# Designing a minibinder against Buchnera TusB

The surface in question on TusB, a sulfur transfer complex subunit from Buchnera aphidicola, is formed by two helical stretches and neighboring loops, and it mixes aromatic, aliphatic and charged side chains.

Target sequence: MLHILLHSPYKISIKSLLSLSSETDDLVCIQDGVILGIKNNIYFKKIHFFFKIIYFLEDDLYARGLYKFILKSDKIIDYNCFVKLTAKHKKSITW

Starting binder, 65 residues: MSEEEKKRLVEEKVKKFLSDLPKSLQERAIKMLVRKVSKMSFKEMVERFYFIFDDVDEAIRRLNN

The predicted pose of the binder on its target:
Amino acid sequence: MLHILLHSPYKISIKSLLSLSSETDDLVCIQDGVILGIKNNIYFKKIHFFFKIIYFLEDDLYARGLYKFILKSDKIIDYNCFVKLTAKHKKSITW
Amino acid sequence: MSEEEKKRLVEEKVKKFLSDLPKSLQERAIKMLVRKVSKMSFKEMVERFYFIFDDVDEAIRRLNN
């Protein structure tokens, strides 16, 4: 299942996100969701325990001045890659 | 780093950062993360799984020295 984070992680239930996740799920952050990628944010460290790779949409990072804060362990993707990611999974859920 | 040391580190960090979650979620996080790091070098762990370190900048400095 693909998790699509649109809203700031400060505005959603992180506990619910983690509770609904499974080993095979991917997380992609778009719009305000890209705030999750702020380097050294201890509050968001919990999410990295549950997702193999966290994807960040390049355009949304750039628009918010966050591109330089994304960690090497995460992946920056363009819109074409985002579309492919949505097609890879049978189901998606938006946050 | 031995597999036992990696497991102990993971358990320590899950307890530190995820203690407010139900035990079932904590146990799942341990299984998933141990599985992920079991095949990683220290360099890979610092670069990809920085969140298991208390001070990422210190870990990066140790890697470069």

All structures here were computed rather than measured, so every effect on binding should be read as a prediction. Each variant was made from the template, the best design up to that point. The starting binder could not be placed reliably on TusB.

## 1. F17M and A29S

With F17M in helix 1 and A29S in helix 2, the variant was expected to be a weaker binder. It lost an aromatic ring and gained a hydroxyl, but neither design docked convincingly, so contacts could not explain the decline.

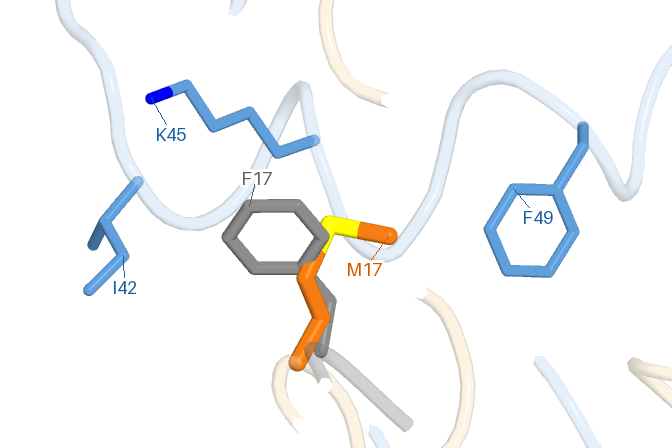
F17M near target Ile42, Lys45 and Phe49, with the old side chain gray, the new one orange and target residues blue. Here and below, any dashes link polar atoms that lie close in one sampled model; the discussion ignores those that don't recur across predictions.

## 2. R35E and F51Y

The predicted effect of R35E in helix 2 and the loop mutation F51Y was neutral. Reversing a charge and adding a hydroxyl left the binding mode unresolved, and the template stayed.

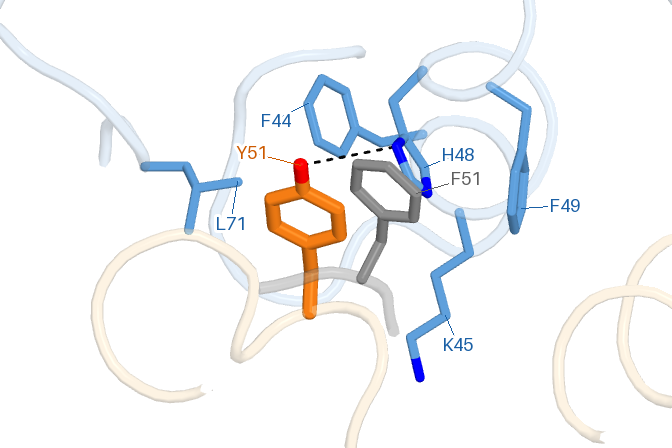
F51Y beside target Phe44, Lys45, His48 and Phe49.

## 3. K13L and K15E

K13L and K15E, both in helix 1, left predicted binding about the same. Trading two positive charges for a hydrocarbon and an acid produced no dependable placement, and neither mutation was kept.

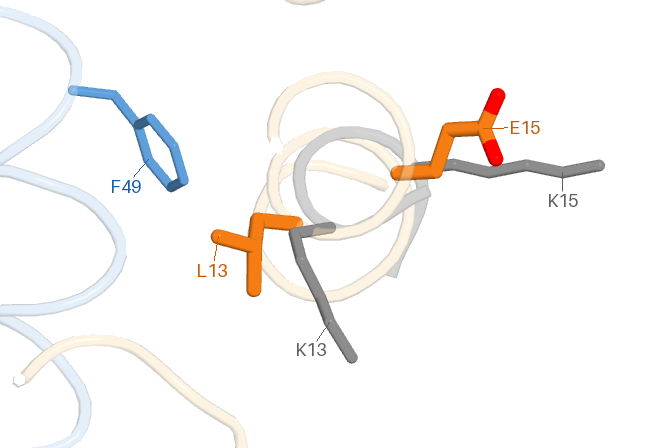
K13L and K15E, shown with target Phe49.

## 4. K13Q and L25M

Pairing K13Q in helix 1 with L25M in helix 2 also made no appreciable predicted difference. One removed a charge and the other made a hydrophobic side chain more flexible, but the binder's position remained uncertain.

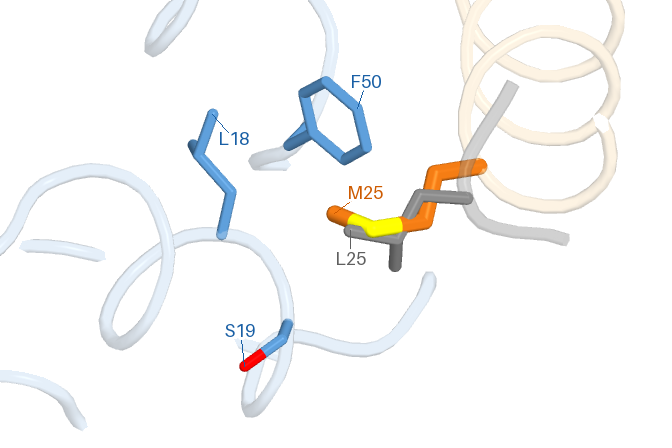
L25M near target Leu18, Ser19 and Phe50.

## 5. L18P and R28F

For L18P in helix 1 and R28F in helix 2, the predicted effect was negative. Proline may have disturbed the helix, and phenylalanine lacks arginine's hydrogen-bond donors, though no trustworthy complex supported either explanation.

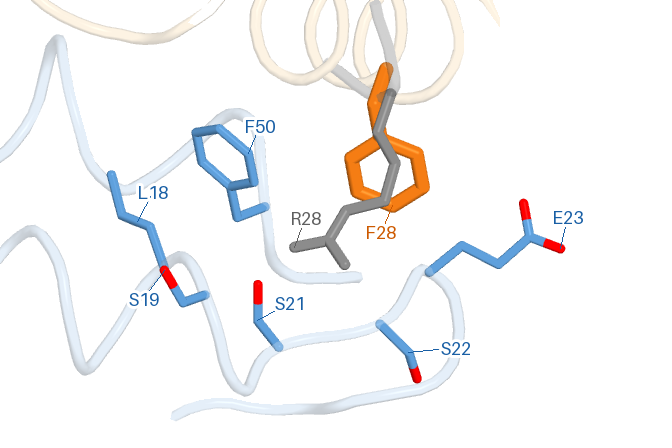
R28F beside target Leu18, Ser19, Ser21 and Phe50.

## 6. R28Y and Y50S

A weaker binder was expected from R28Y in helix 2 with the loop mutation Y50S. Again an aromatic ring replaced binder Arg28, but the second mutation and the uncertain docking left the cause open.

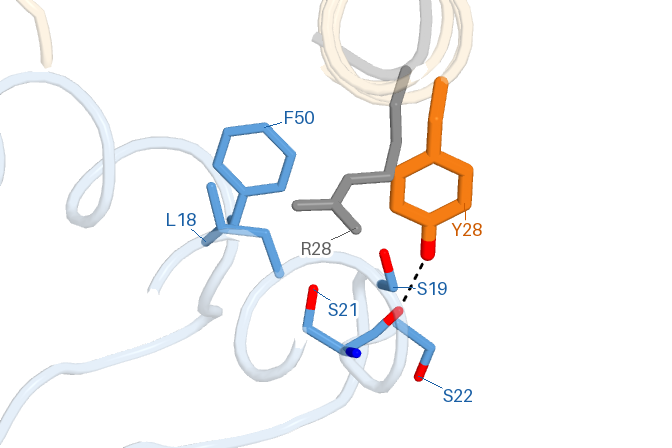
R28Y near target Leu18, Ser19, Ser21 and Phe50, with the old binder laid onto the new pose.

## 7. L21D, L33V and F49I

The loop mutations L21D and F49I, with L33V in helix 2, had a negative predicted effect. All reduced hydrophobic bulk, though there was no reliable interface to show whether that mattered. The starting design remained the template.

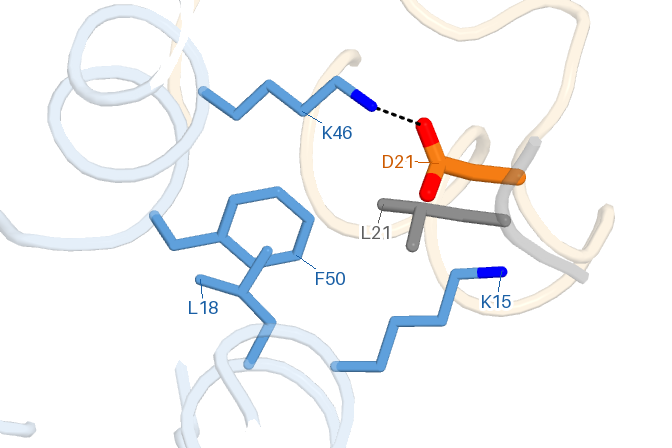
L21D among target Lys15, Leu18, Lys46 and Phe50.

## 8. E47G and D57E

E47G in helix 3 and D57E in helix 4 were expected to leave binding essentially unchanged. Removing one acidic side chain and lengthening another did not settle the binder on TusB, and both were dropped.

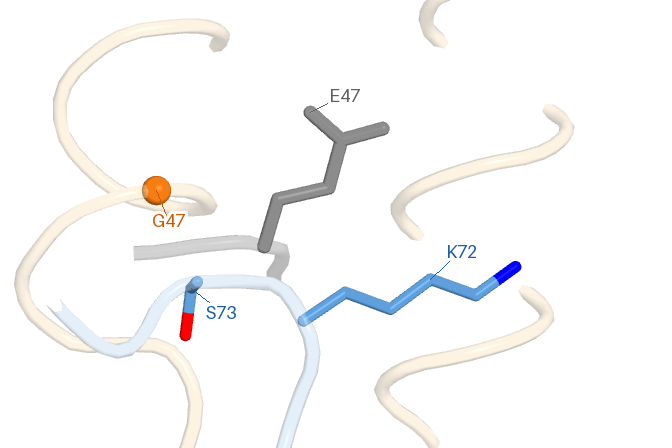
E47G near target Lys72 and Ser73.

## 9. R28K and K36R

Carrying R28K and K36R in helix 2, this variant was expected to be a stronger binder and became the template. A well-defined complex emerged. Binder Lys28 hydrogen-bonded to the backbone of target Leu18, Ser19 and Ser21, also engaged the Ser21 side chain, and lay against Phe50. Binder Arg36 hydrogen-bonded to the backbone of target Phe49 and Phe50 and rested on Phe51 and Lys52.

Both sites lie where a target helix ends, and the carbonyls at such ends suit positively charged donors. Lysine's compact tip may have fitted one site and arginine's broad guanidinium the other, but their contributions were not separated.

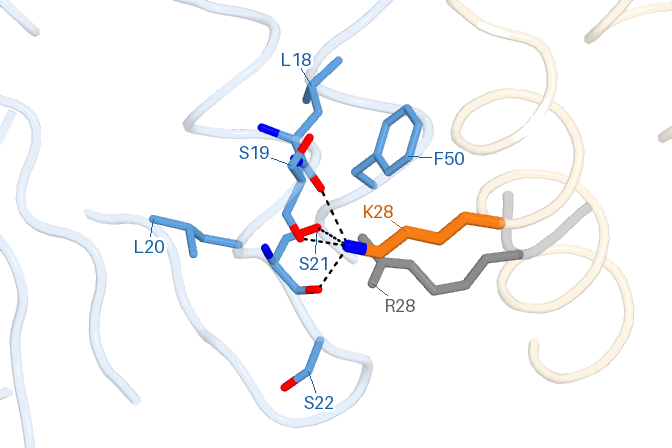
R28K beside target Leu18, Ser19, Ser21 and Phe50.

## 10. A29G and M32I

A29G and M32I, also in helix 2, had a positive predicted effect and were carried forward. Binder Ala29 had rested against target Phe50, whereas glycine only grazed Phe49 and Phe50. Binder Ile32 kept methionine's contacts with target Glu23 and Phe50 and added Phe49.

Binder Phe17 and Leu21 now reached target Lys46, with a hydrogen bond involving the backbone for Phe17. Binder Lys13, Leu18 and Leu25 lost touch with target Phe49, Lys46 and Phe50, respectively. A small residue beside a branched one perhaps let the helix settle better around the target's rings.

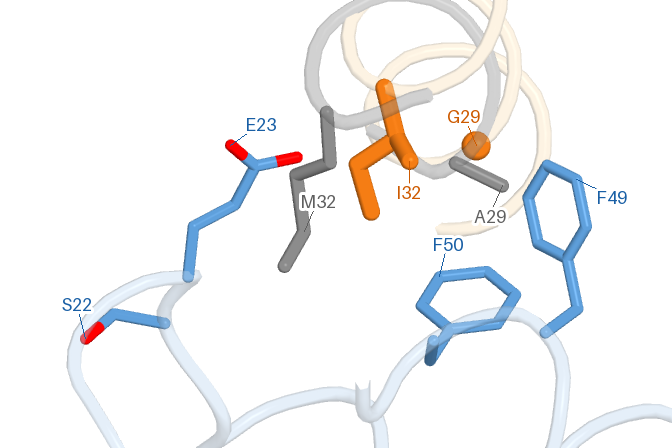
M32I and A29G near target Glu23, Phe49 and Phe50.

## 11. F17I and L21Y

Combining F17I in helix 1 with L21Y in the following loop gave what was expected to be a stronger binder, and the next template. Binder Ile17 gave up phenylalanine's contacts with target Ile42 and Phe49 but kept Lys45, Lys46 and the backbone hydrogen bond. Binder Tyr21 retained target Lys46 and exchanged Phe50 for Ile14 and Lys15, plausibly because a flat ring lies well along lysine's hydrocarbon stem.

Binder Leu18 moved from target Phe49 to Lys46, and binder Leu25 from target Ser19 to Phe50, while binder Leu33 replaced Ile32 against target Phe49. The benefit may have come from this wider repacking.

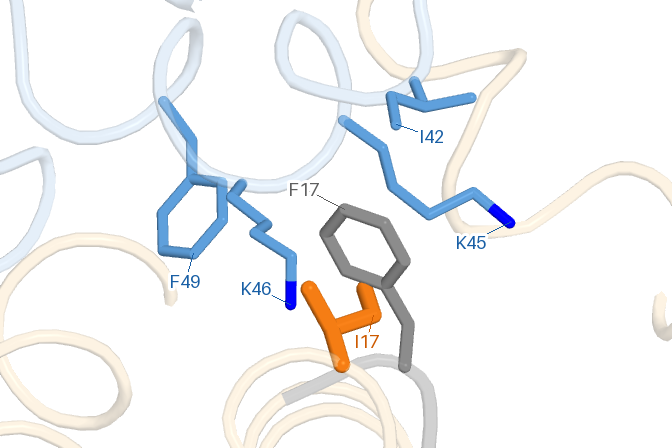
F17I among target Ile42, Lys45, Lys46 and Phe49.

## 12. Y21G and K28L

The predicted effect of Y21G in the loop and K28L in helix 2 was strongly negative, and the variant was discarded. The binder no longer docked reliably. Glycine had no ring to offer target Ile14, Lys15 and Lys46, and leucine could not donate lysine's hydrogen bonds to target Leu18, Ser19 and Ser21. Either loss might have been responsible.

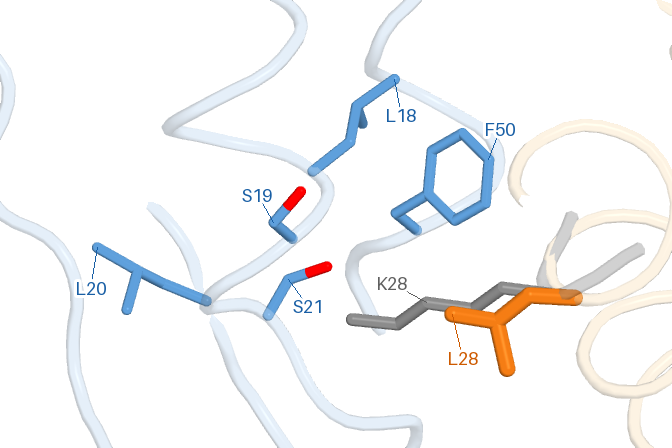
K28L beside target Leu18, Ser19, Ser21 and Phe50.

## 13. P22Y and L25Q

With P22Y in the loop and L25Q in helix 2, a much weaker binder was expected, so the template stood. Binder Pro22 had touched target Lys15, and binder Leu25 had nestled among target Lys15, Leu18 and Phe50; the variant had no credible placement. Loosening the loop or putting an amide into that largely nonpolar spot could account for this.

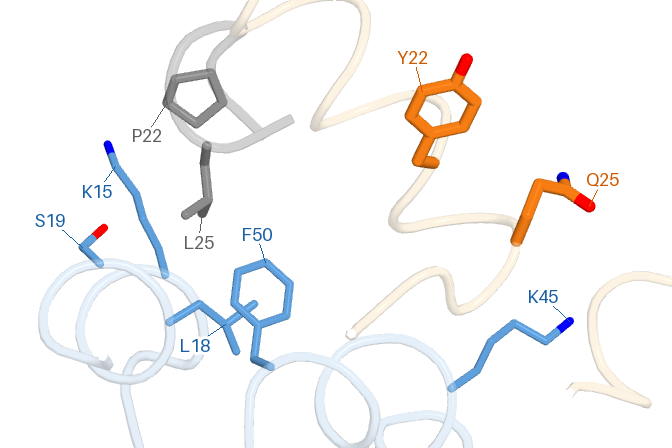
L25Q and P22Y near target Lys15, Leu18 and Phe50, with the variant laid onto the earlier design's pose.

## 14. G29W, F49I and F51W

G29W in helix 2, with the loop mutations F49I and F51W, had a large negative predicted effect and was not kept. Where glycine had skimmed the surface, binder Trp29 met target Ser21, Phe49 and Phe50. Binder Ile49 lost phenylalanine's contact with target Phe49, and binder Trp51 kept target Phe44 but traded Leu71 for His48.

The binder shifted: its Leu18 reached target Leu18, but its Val14 left target Phe49 and its Ile17 lost target Lys45 and the hydrogen bond with Lys46. The added bulk may have pushed it out of register.

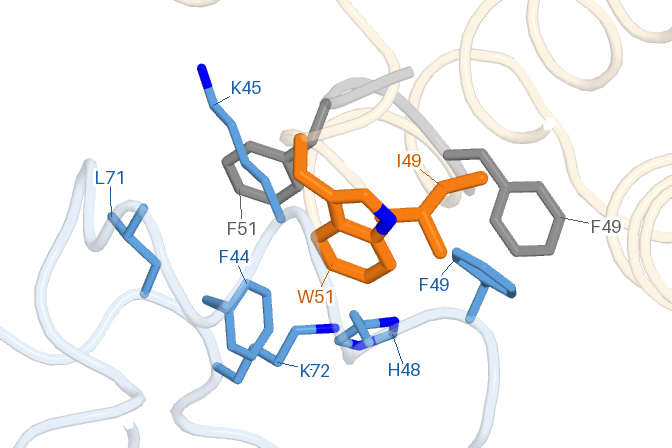
F51W and F49I near target Phe44, His48, Phe49 and Leu71.

## 15. Y50P, F51E and I52V

The adjacent loop mutations Y50P, F51E and I52V were expected to make a stronger binder, and all entered the template. Binder Phe51 had lain against target Phe44 and Leu71; glutamate kept Phe44, added Lys45 and His48, and hydrogen-bonded to the histidine. Binder Pro50 brushed target Lys72, where tyrosine had made no consistent contact. Binder Val52 only skimmed target Lys45 and Phe49, whereas isoleucine had sat against His48 and Phe49.

A carboxylate probably suited this histidine and lysine edge, though proline may also have helped by stiffening the loop.

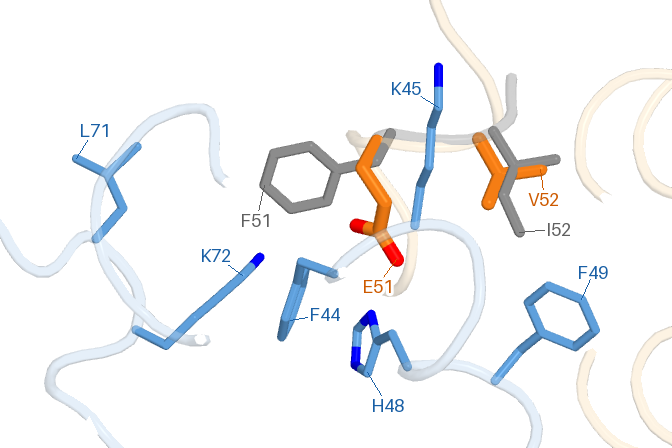
F51E and I52V near target Phe44, Lys45, His48 and Phe49.

## 16. I32N and E51D

I32N in helix 2 and E51D in the loop were expected to give a far weaker binder and were set aside. Binder Asn32 made only glancing contact with target Glu23, Phe49 and Phe50, where isoleucine had fitted against Glu23 and Phe50. Binder Asp51 kept target Lys45 but lost Phe44 and His48, presumably for lack of reach.

Although binder Tyr21 gained target Leu18, binder Leu25 left target Phe50, and binder Arg36 lost its hydrogen bonds to the backbone of target Glu23 and Phe49. The damage could not be assigned to one mutation.

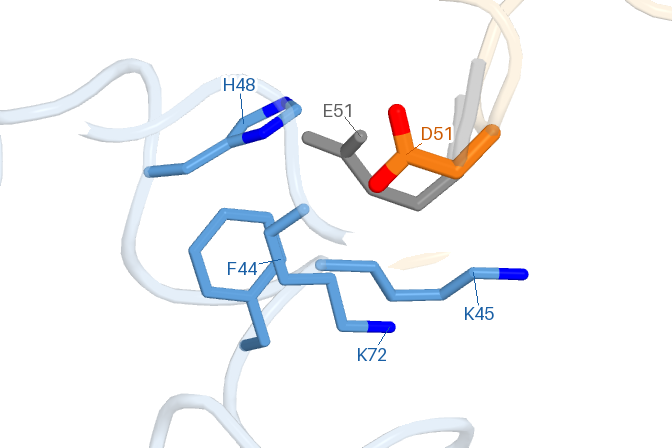
E51D near target Phe44, Lys45 and His48.

## What TusB wants from a binder

The best design was variant 15, which had a confidently modeled interface and was expected to be a far stronger binder than the start.

Final sequence: MSEEEKKRLVEEKVKKILSDYPKSLQEKGIKILVRRVSKMSFKEMVERFPEVFDDVDEAIRRLNN

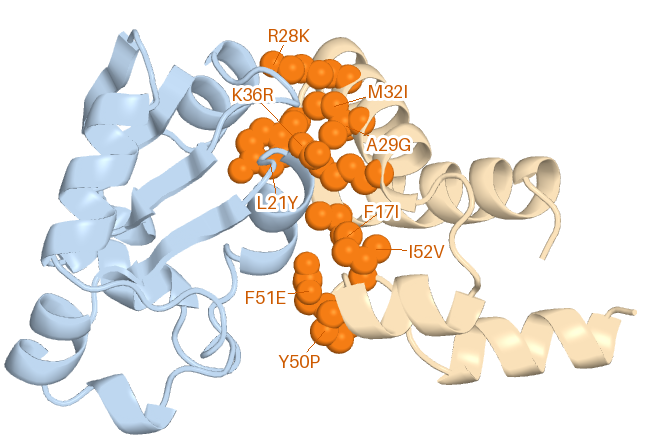
The final complex, with TusB pale blue, the binder pale orange and side chains that differ from the start as orange spheres.

The predictions favored nonpolar cover for target Phe49 and Phe50, supplied by binder Val14, Leu18, Leu25, Ile32, Leu33 and Phe49, with little bulk at binder position 29. Binder Ile17, Tyr21 and Pro22 provided further packing along target Lys15, Lys45 and Lys46.

Around this core, the models favored positively charged donors facing the target backbone: binder Lys28 at target Leu18, Ser19 and Ser21, and binder Arg36 at target Glu23 and Phe49 through Phe51. Binder position 51 suited an acid long enough to reach target His48. Salt bridges joined binder Asp20 to target Lys46 and binder Arg35 to target Glu23.

The predictions argued against aromatic or aliphatic residues at binder position 28, amides at 25 and 32, glycine at 21, tryptophan at 29, isoleucine at 49 and aspartate at 51. Each came with other mutations, so these cautions remain inferences.